The target was a bacterial DUF1330 domain-containing protein, with the sequence MEKEILSFETIVGLQVKDEVLYTEYRKAMKPILEQYEGGFRYDFKIQEMLKSETKEPINRVFLIYFKNKESKLNFFADPEYKKVREKYFVPSVESTTQIAEYERFVD

The starting design was an 81-residue helical minibinder, with the sequence HLSRAELKQLYEETEDMINELEYFEYIEAFNMEYRIDKSSKLSEKEKKEAKQKLKKVLEMFEMMIKMLEKLLKIVKEALNQ

Predicted starting complex, target first:
Amino acid sequence: MEKEILSFETIVGLQVKDEVLYTEYRKAMKPILEQYEGGFRYDFKIQEMLKSETKEPINRVFLIYFKNKESKLNFFADPEYKKVREKYFVPSVESTTQIAEYERFVD
Amino acid sequence: HLSRAELKQLYEETEDMINELEYFEYIEAFNMEYRIDKSSKLSEKEKKEAKQKLKKVLEMFEMMIKMLEKLLKIVKEALNQ
Repeated sequence: MEKEILSFETIVGLQVKDEVLYTEYRKAMKPILEQYEGGFRYDFKIQEMLKSETKEPINRVFLIYFKNKESKLNFFADPEYKKVREKYFVPSVESTTQIAEYERFVD
Repeated sequence: HLSRAELKQLYEETEDMINELEYFEYIEAFNMEYRIDKSSKLSEKEKKEAKQKLKKVLEMFEMMIKMLEKLLKIVKEALNQ
């Protein structure tokens, strides 16, 4: 039997510079994310970064998932998401780090 | 005249290309802009020029993504026939 894909997952680190505006981003993007069968598995505020492979600072880490890669691509192509990103995400975040990305399979 | 297997391969390769272009746009270019803005070595004129070059590259990437998205639709429709 071939393994069935459970989700397509990305672990992201952010340096958030405006927590209030970033919170508005999350509120606005959540219904769009759900429309594409996406969600969050983990979402952490980082007290202290003890080791990092990259030089960008990170004060927020989350795991975002989609049903599959197609769903992720459709989400980022959605014109309403693009508007939300420009209005809320871009001005609230200094830098982004992709920590990992992978397909997760049903066991 | 592509086989079904060749269409599936093309679909996956096209998805991977879009994902890689979006990684550059949303991760690498985002951080490049931040680093340009924070540079103590660049004059304001040099910062403006660097951002303009980056903007032109991003515009080209957006055009490529749009073309690949059209290809993805065509391949998906062929697979659903």

The site spanned both helix and strand on the target. Its helical part ran from Lys69 to Pro91 and mixed nonpolar residues, such as Leu73, Phe76, Ala77, Phe89 and Val90, with charged ones. Strands supplied Glu94, Ser95, Thr96, Gln98 and Glu101, and loops added Glu56 and Val93. The starting design met this surface mainly through the first of its two helices.

All structures and effects on binding described here were computed, and none was measured in an experiment. Each mutant was compared with the reference, meaning the best design up to that point, beginning with the starting sequence.

The Glu15Asn mutant was predicted to bind much more weakly. Glu15, in the binder's first helix, had rested against target Lys69 and Leu73, despite lying near the like charge of target Glu70. Asparagine is shorter and neutral, so it may have lacked both the reach and the attraction to the lysine. The mutant could not be placed reliably on the target, which left this explanation tentative, and it was set aside.

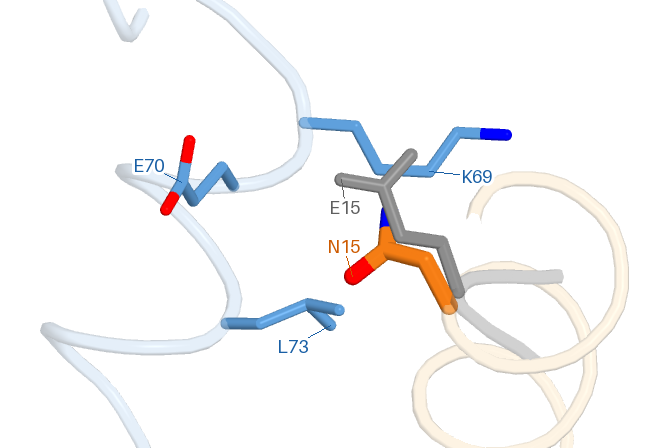
Glu15Asn laid onto the reference pose, with the old side chain in gray, the new one in orange, and target Lys69, Glu70 and Leu73 in blue. Only one of the repeated predictions is pictured each time, with dashes for its possible hydrogen bonds; the discussion ignores those that don't recur across predictions.

For Phe30Val, the predicted effect was strongly negative, and the reference was unchanged. Farther along the first helix, Phe30 had covered target Phe89, Val90 and Val93 and extended to Glu94 and Ser95. No dependable binding arrangement emerged with valine. Although hydrophobic, it was probably too small to span this patch, and its branched side chain is also less suited to a helix.

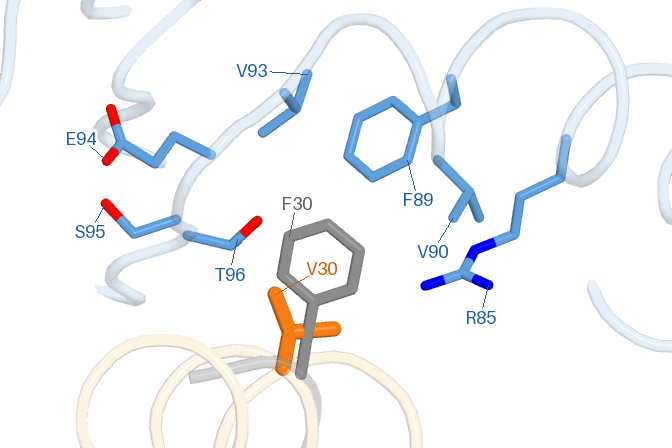
Phe30Val with target Arg85, Phe89, Val90 and Val93 through Thr96.

Ile18Met left predicted binding about the same and was not kept. Both side chains lay against target Leu73, suggesting that either aliphatic residue could serve. Contacts appeared elsewhere, including a salt bridge from binder Glu62 to target Lys82, but they brought no clear advantage.

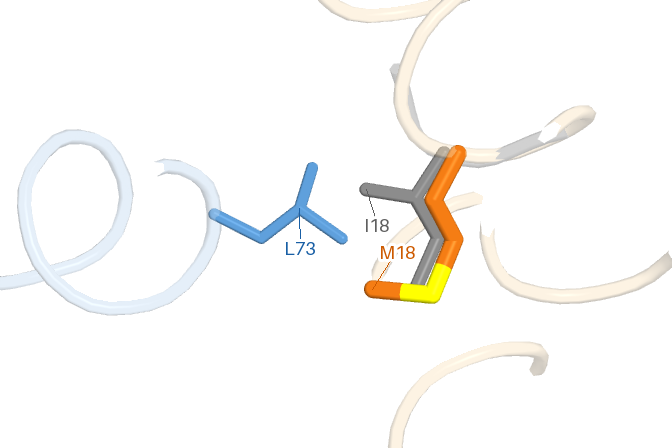
Ile18Met beside target Leu73.

With Glu69Phe, in the second helix, the binder was predicted to bind much more tightly. The glutamate had only grazed target Ala77, whereas the phenylalanine settled against Leu73, Asn74 and Ala77. In the first helix, binder Asn19 and Glu22 gained contact with target Leu73, and binder Tyr26 formed a hydrogen bond to the backbone of target Phe76. The ring probably buried a largely nonpolar surface that a carboxylate suited poorly. This mutant became the reference.

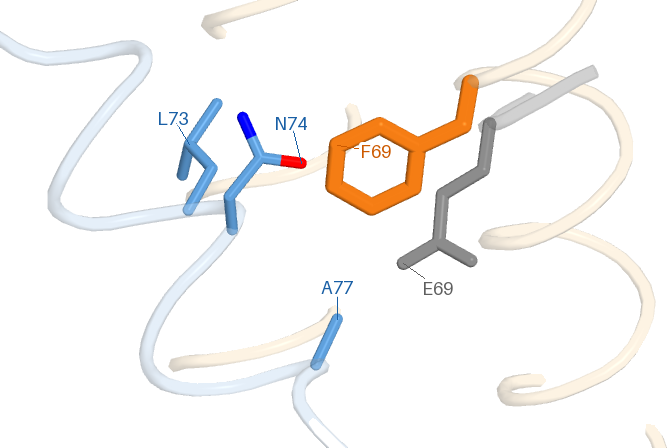
Glu69Phe with target Leu73, Asn74 and Ala77.

The predicted effect of Glu22Gln was positive. This first-helix position already touched target Leu73, and glutamine preserved that contact while adding a hydrogen bond to the leucine's backbone. An amide can donate a hydrogen bond where a carboxylate cannot, and it is also less costly to remove from water beside a nonpolar residue. Either property could have contributed. The substitution was carried forward with Glu69Phe.

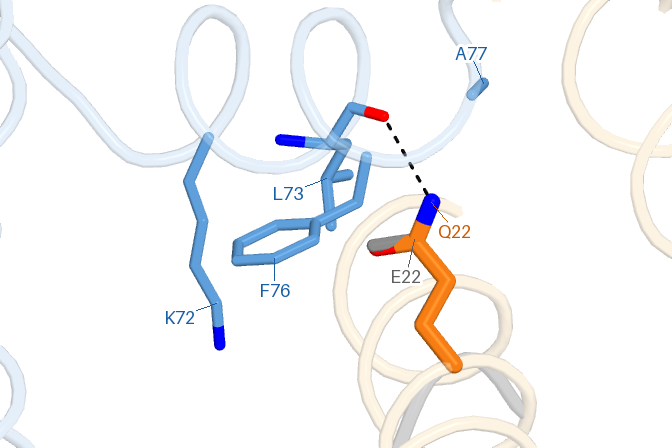
Glu22Gln with target Lys72, Leu73, Phe76 and Ala77.

Asn31Glu was predicted to weaken binding greatly and was discarded. Binder Asn31 had touched target Ser95 and made a hydrogen bond to the backbone of Thr96. In the mutant, the binder adopted a different pose, with Glu31 against target Leu73 in the helical part of the site. A longer, charged side chain probably could not reproduce the amide's fit against the strand, and the nearby acidic residues of the target may have repelled it.

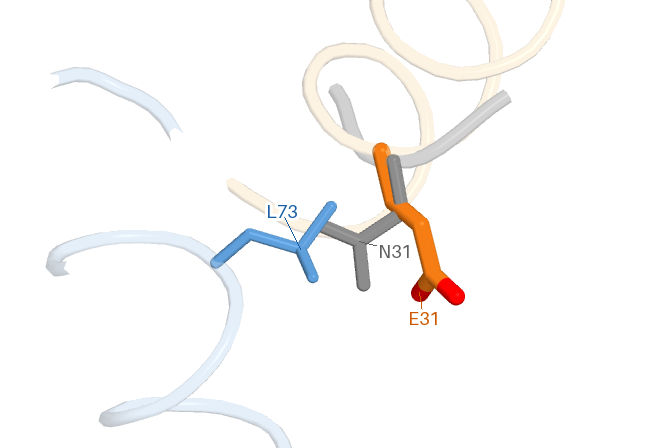
Asn31Glu beside target Leu73, with the reference binder laid onto the mutant's pose.

The Ile27Trp mutant was predicted to bind more weakly. Isoleucine, in the first helix, had leaned on target Thr96. Tryptophan kept that contact, reached target Val12 and gained a backbone hydrogen bond to Thr96. Its binder neighbors Tyr26 and Phe30 also gained interactions, while Asn31 lost its contact with target Ser95. These mostly added contacts did not explain the decline, although the bulky indole may have been hard to accommodate. Isoleucine was retained.

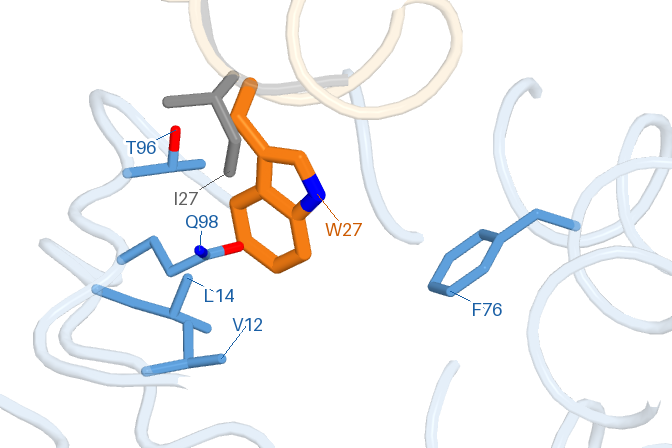
Ile27Trp with target Val12, Leu14, Phe76, Thr96 and Gln98.

Tyr11Asn made no appreciable difference to predicted binding, so the reference stood. Early in the first helix, Tyr11 had formed a hydrogen bond with target Glu70, whereas the shorter asparagine had no consistent partner. Binder Lys76 gained packing against that glutamate, and binder Glu15 lost contact with target Lys69. The tyrosine's hydrogen bond appeared dispensable, as polar contacts often are when water can replace them.

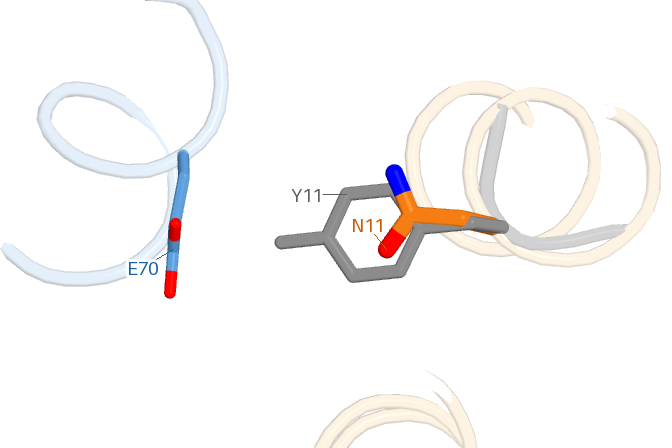
Tyr11Asn beside target Glu70.

Tyr34Lys gave a mutant predicted to bind more tightly. Late in the first helix, the tyrosine had simply rested on target Glu94. Lysine maintained that contact and formed hydrogen bonds to the backbone of target Val90 and Val93. Binder Lys38 also gained a salt bridge to Glu94, while binder Phe30 ceased to touch it. A flexible, positively charged donor plausibly suited these backbone carbonyls and their acidic neighbor. The reference now carried Glu22Gln+Tyr34Lys+Glu69Phe.

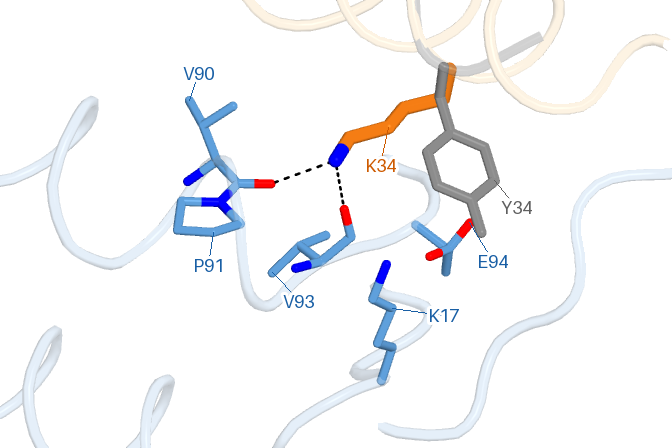
Tyr34Lys with target Lys17, Val90, Pro91, Val93 and Glu94.

The predicted effect of Ile27His was neutral, and it was not adopted. Where isoleucine had touched only target Thr96, histidine also reached Val12 and Gln98 and made a hydrogen bond to the threonine. The cost of burying a polar ring may have offset these gains. As with tryptophan, a wider set of contacts at this position did not improve the prediction.

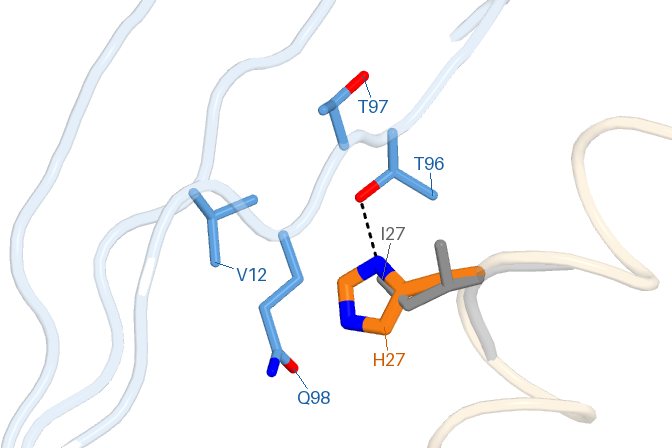
Ile27His with target Val12, Thr96, Thr97 and Gln98.

The Gln22Met mutant was predicted to bind about as tightly as the reference. Methionine gave up the hydrogen bond to the backbone of target Leu73, but lay across Phe76 and Ala77 as well as the leucine. Broader nonpolar contact may have replaced the bond, or the main benefit at this position may have been the removal of the original negative charge. Glutamine stayed in place.

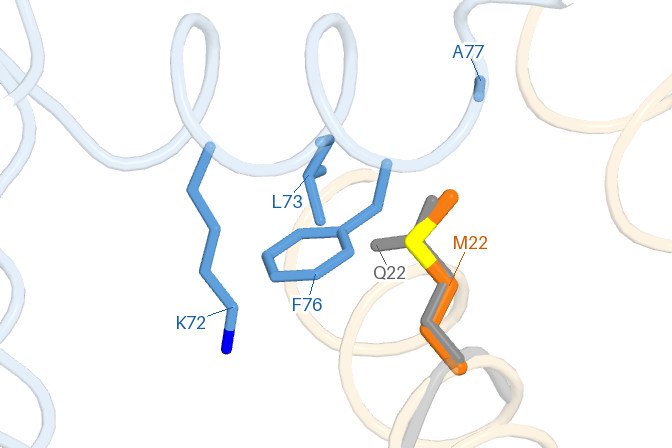
Gln22Met with target Lys72, Leu73, Phe76 and Ala77.

With Tyr11Arg, predicted binding was essentially unchanged. The hydrogen bond to target Glu70 was lost, and arginine formed no lasting contact despite its complementary charge. Elsewhere, binder Lys76 lay against Glu70, and binder Lys34 came near the like charge of target Lys17. Together with the asparagine mutant, this suggested that binder position 11 contributed little. The tyrosine was kept.

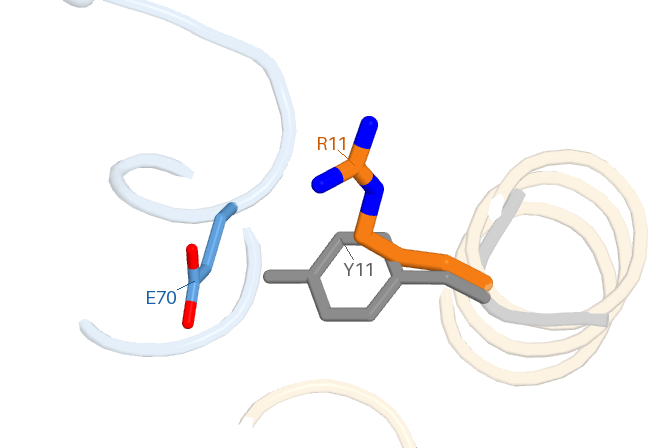
Tyr11Arg beside target Glu70.

Phe69Asp had a negative predicted effect and was rejected. The binder's phenylalanine had covered target Leu73, Asn74 and Ala77, but aspartate made only a glancing contact with Asn74. Both acidic residues examined here thus fared worse than the aromatic one, supporting the inference that this face of the target helix favored a large nonpolar partner.

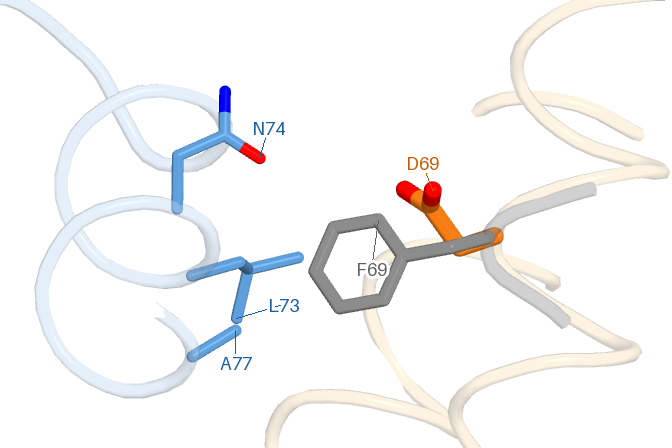
Phe69Asp with target Leu73, Asn74 and Ala77.

Little change in binding was predicted for Asn19Ser. In the first helix, Asn19 had formed hydrogen bonds with target Lys72 and Glu101 and touched Leu73. Serine only brushed target Lys69, Leu73 and Glu101. The lost bonds may have been worth little more than the interactions those groups could make with water. The reference retained asparagine.

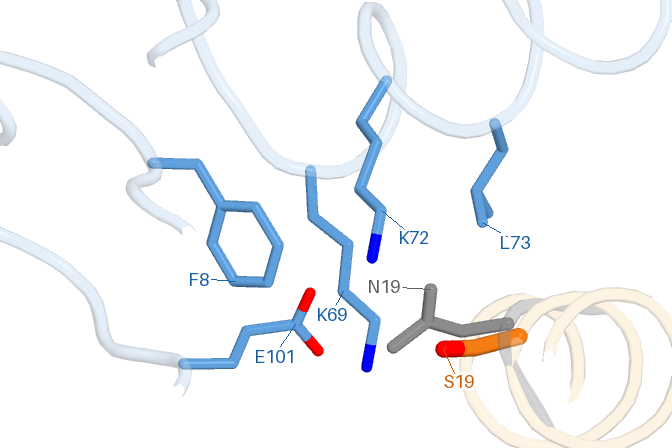
Asn19Ser with target Phe8, Lys69, Lys72, Leu73 and Glu101.

Phe30His was roughly neutral for predicted binding and was not carried forward. Phenylalanine had contacted target Phe89, Val90, Val93 and Ser95, whereas histidine packed only against Val90 and made a hydrogen bond to the backbone of Val93. Binder Lys34 lost its own bond to that backbone, and binder Tyr26 gained a backbone hydrogen bond to target Arg85. The contrast with valine suggested that a flat ring with sufficient reach mattered more than hydrophobicity alone, although the two mutants were made from different references.

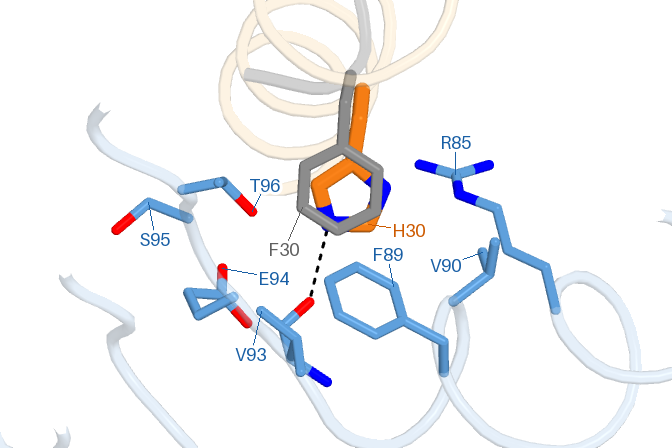
Phe30His with target Arg85, Phe89, Val90 and Val93 through Thr96.

For Glu62Trp, predicted binding stayed level with the reference, which was retained. Glu62, in the second helix, had formed a salt bridge with target Lys82, and tryptophan scarcely reached that residue. Binder Glu25 paired with the lysine instead, which may have compensated for the loss. Binder Lys34 also approached the positive charge of target Lys17.

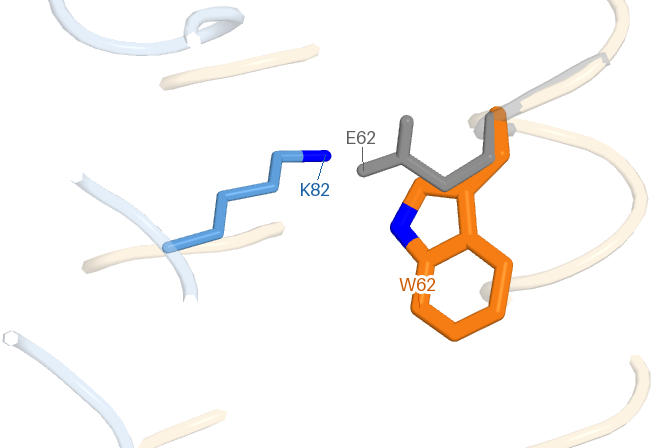
Glu62Trp beside target Lys82.

The Glu62Asp mutant was predicted to bind neither more tightly nor more weakly, and glutamate was kept. Aspartate preserved the salt bridge to target Lys82 despite its shorter side chain. Since keeping and removing the charge gave similar outcomes, binder position 62 appeared permissive.

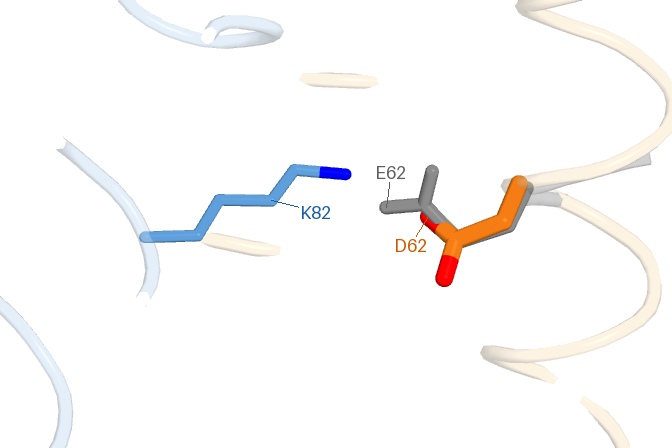
Glu62Asp beside target Lys82.

The best design overall was Glu22Gln+Tyr34Lys+Glu69Phe, which was predicted to bind much more tightly than the starting design and had a confidently modeled interface. Its sequence was HLSRAELKQLYEETEDMINELQYFEYIEAFNMEKRIDKSSKLSEKEKKEAKQKLKKVLEMFEMMIKMLFKLLKIVKEALNQ

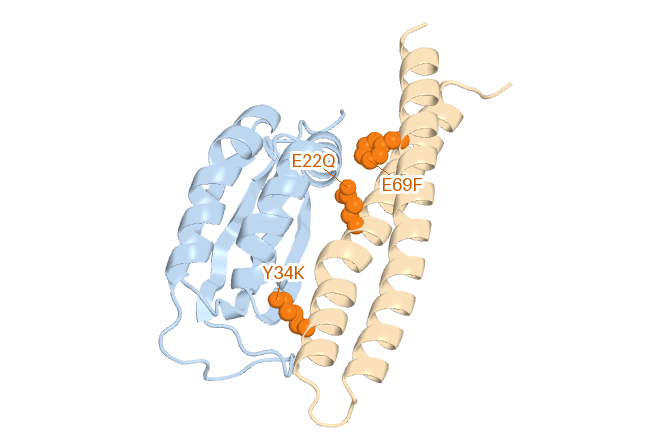
The final complex, with the target in pale blue, the binder in pale orange, and the side chains of Glu22Gln+Tyr34Lys+Glu69Phe as orange spheres.

Taken together, the predictions favored a binder that covered the nonpolar face of the target's helical region and offered hydrogen bonds to its accessible backbone. Around target Leu73 and Ala77, this meant a large nonpolar residue such as phenylalanine at binder position 69, an uncharged glutamine or methionine at 22, and glutamate rather than asparagine at 15. Along target Phe89 to Thr96, it meant a phenylalanine or histidine ring at binder position 30, asparagine at 31, and lysine at 34.

The predictions disfavored acidic residues at binder positions 22, 31 and 69, a small branched residue at 30, and tryptophan at 27. Binder positions 11, 18, 19 and 62 tolerated the substitutions examined without gain. Additional contacts were not sufficient in themselves, and the favored side chains were those whose size and charge suited the target surface directly opposite.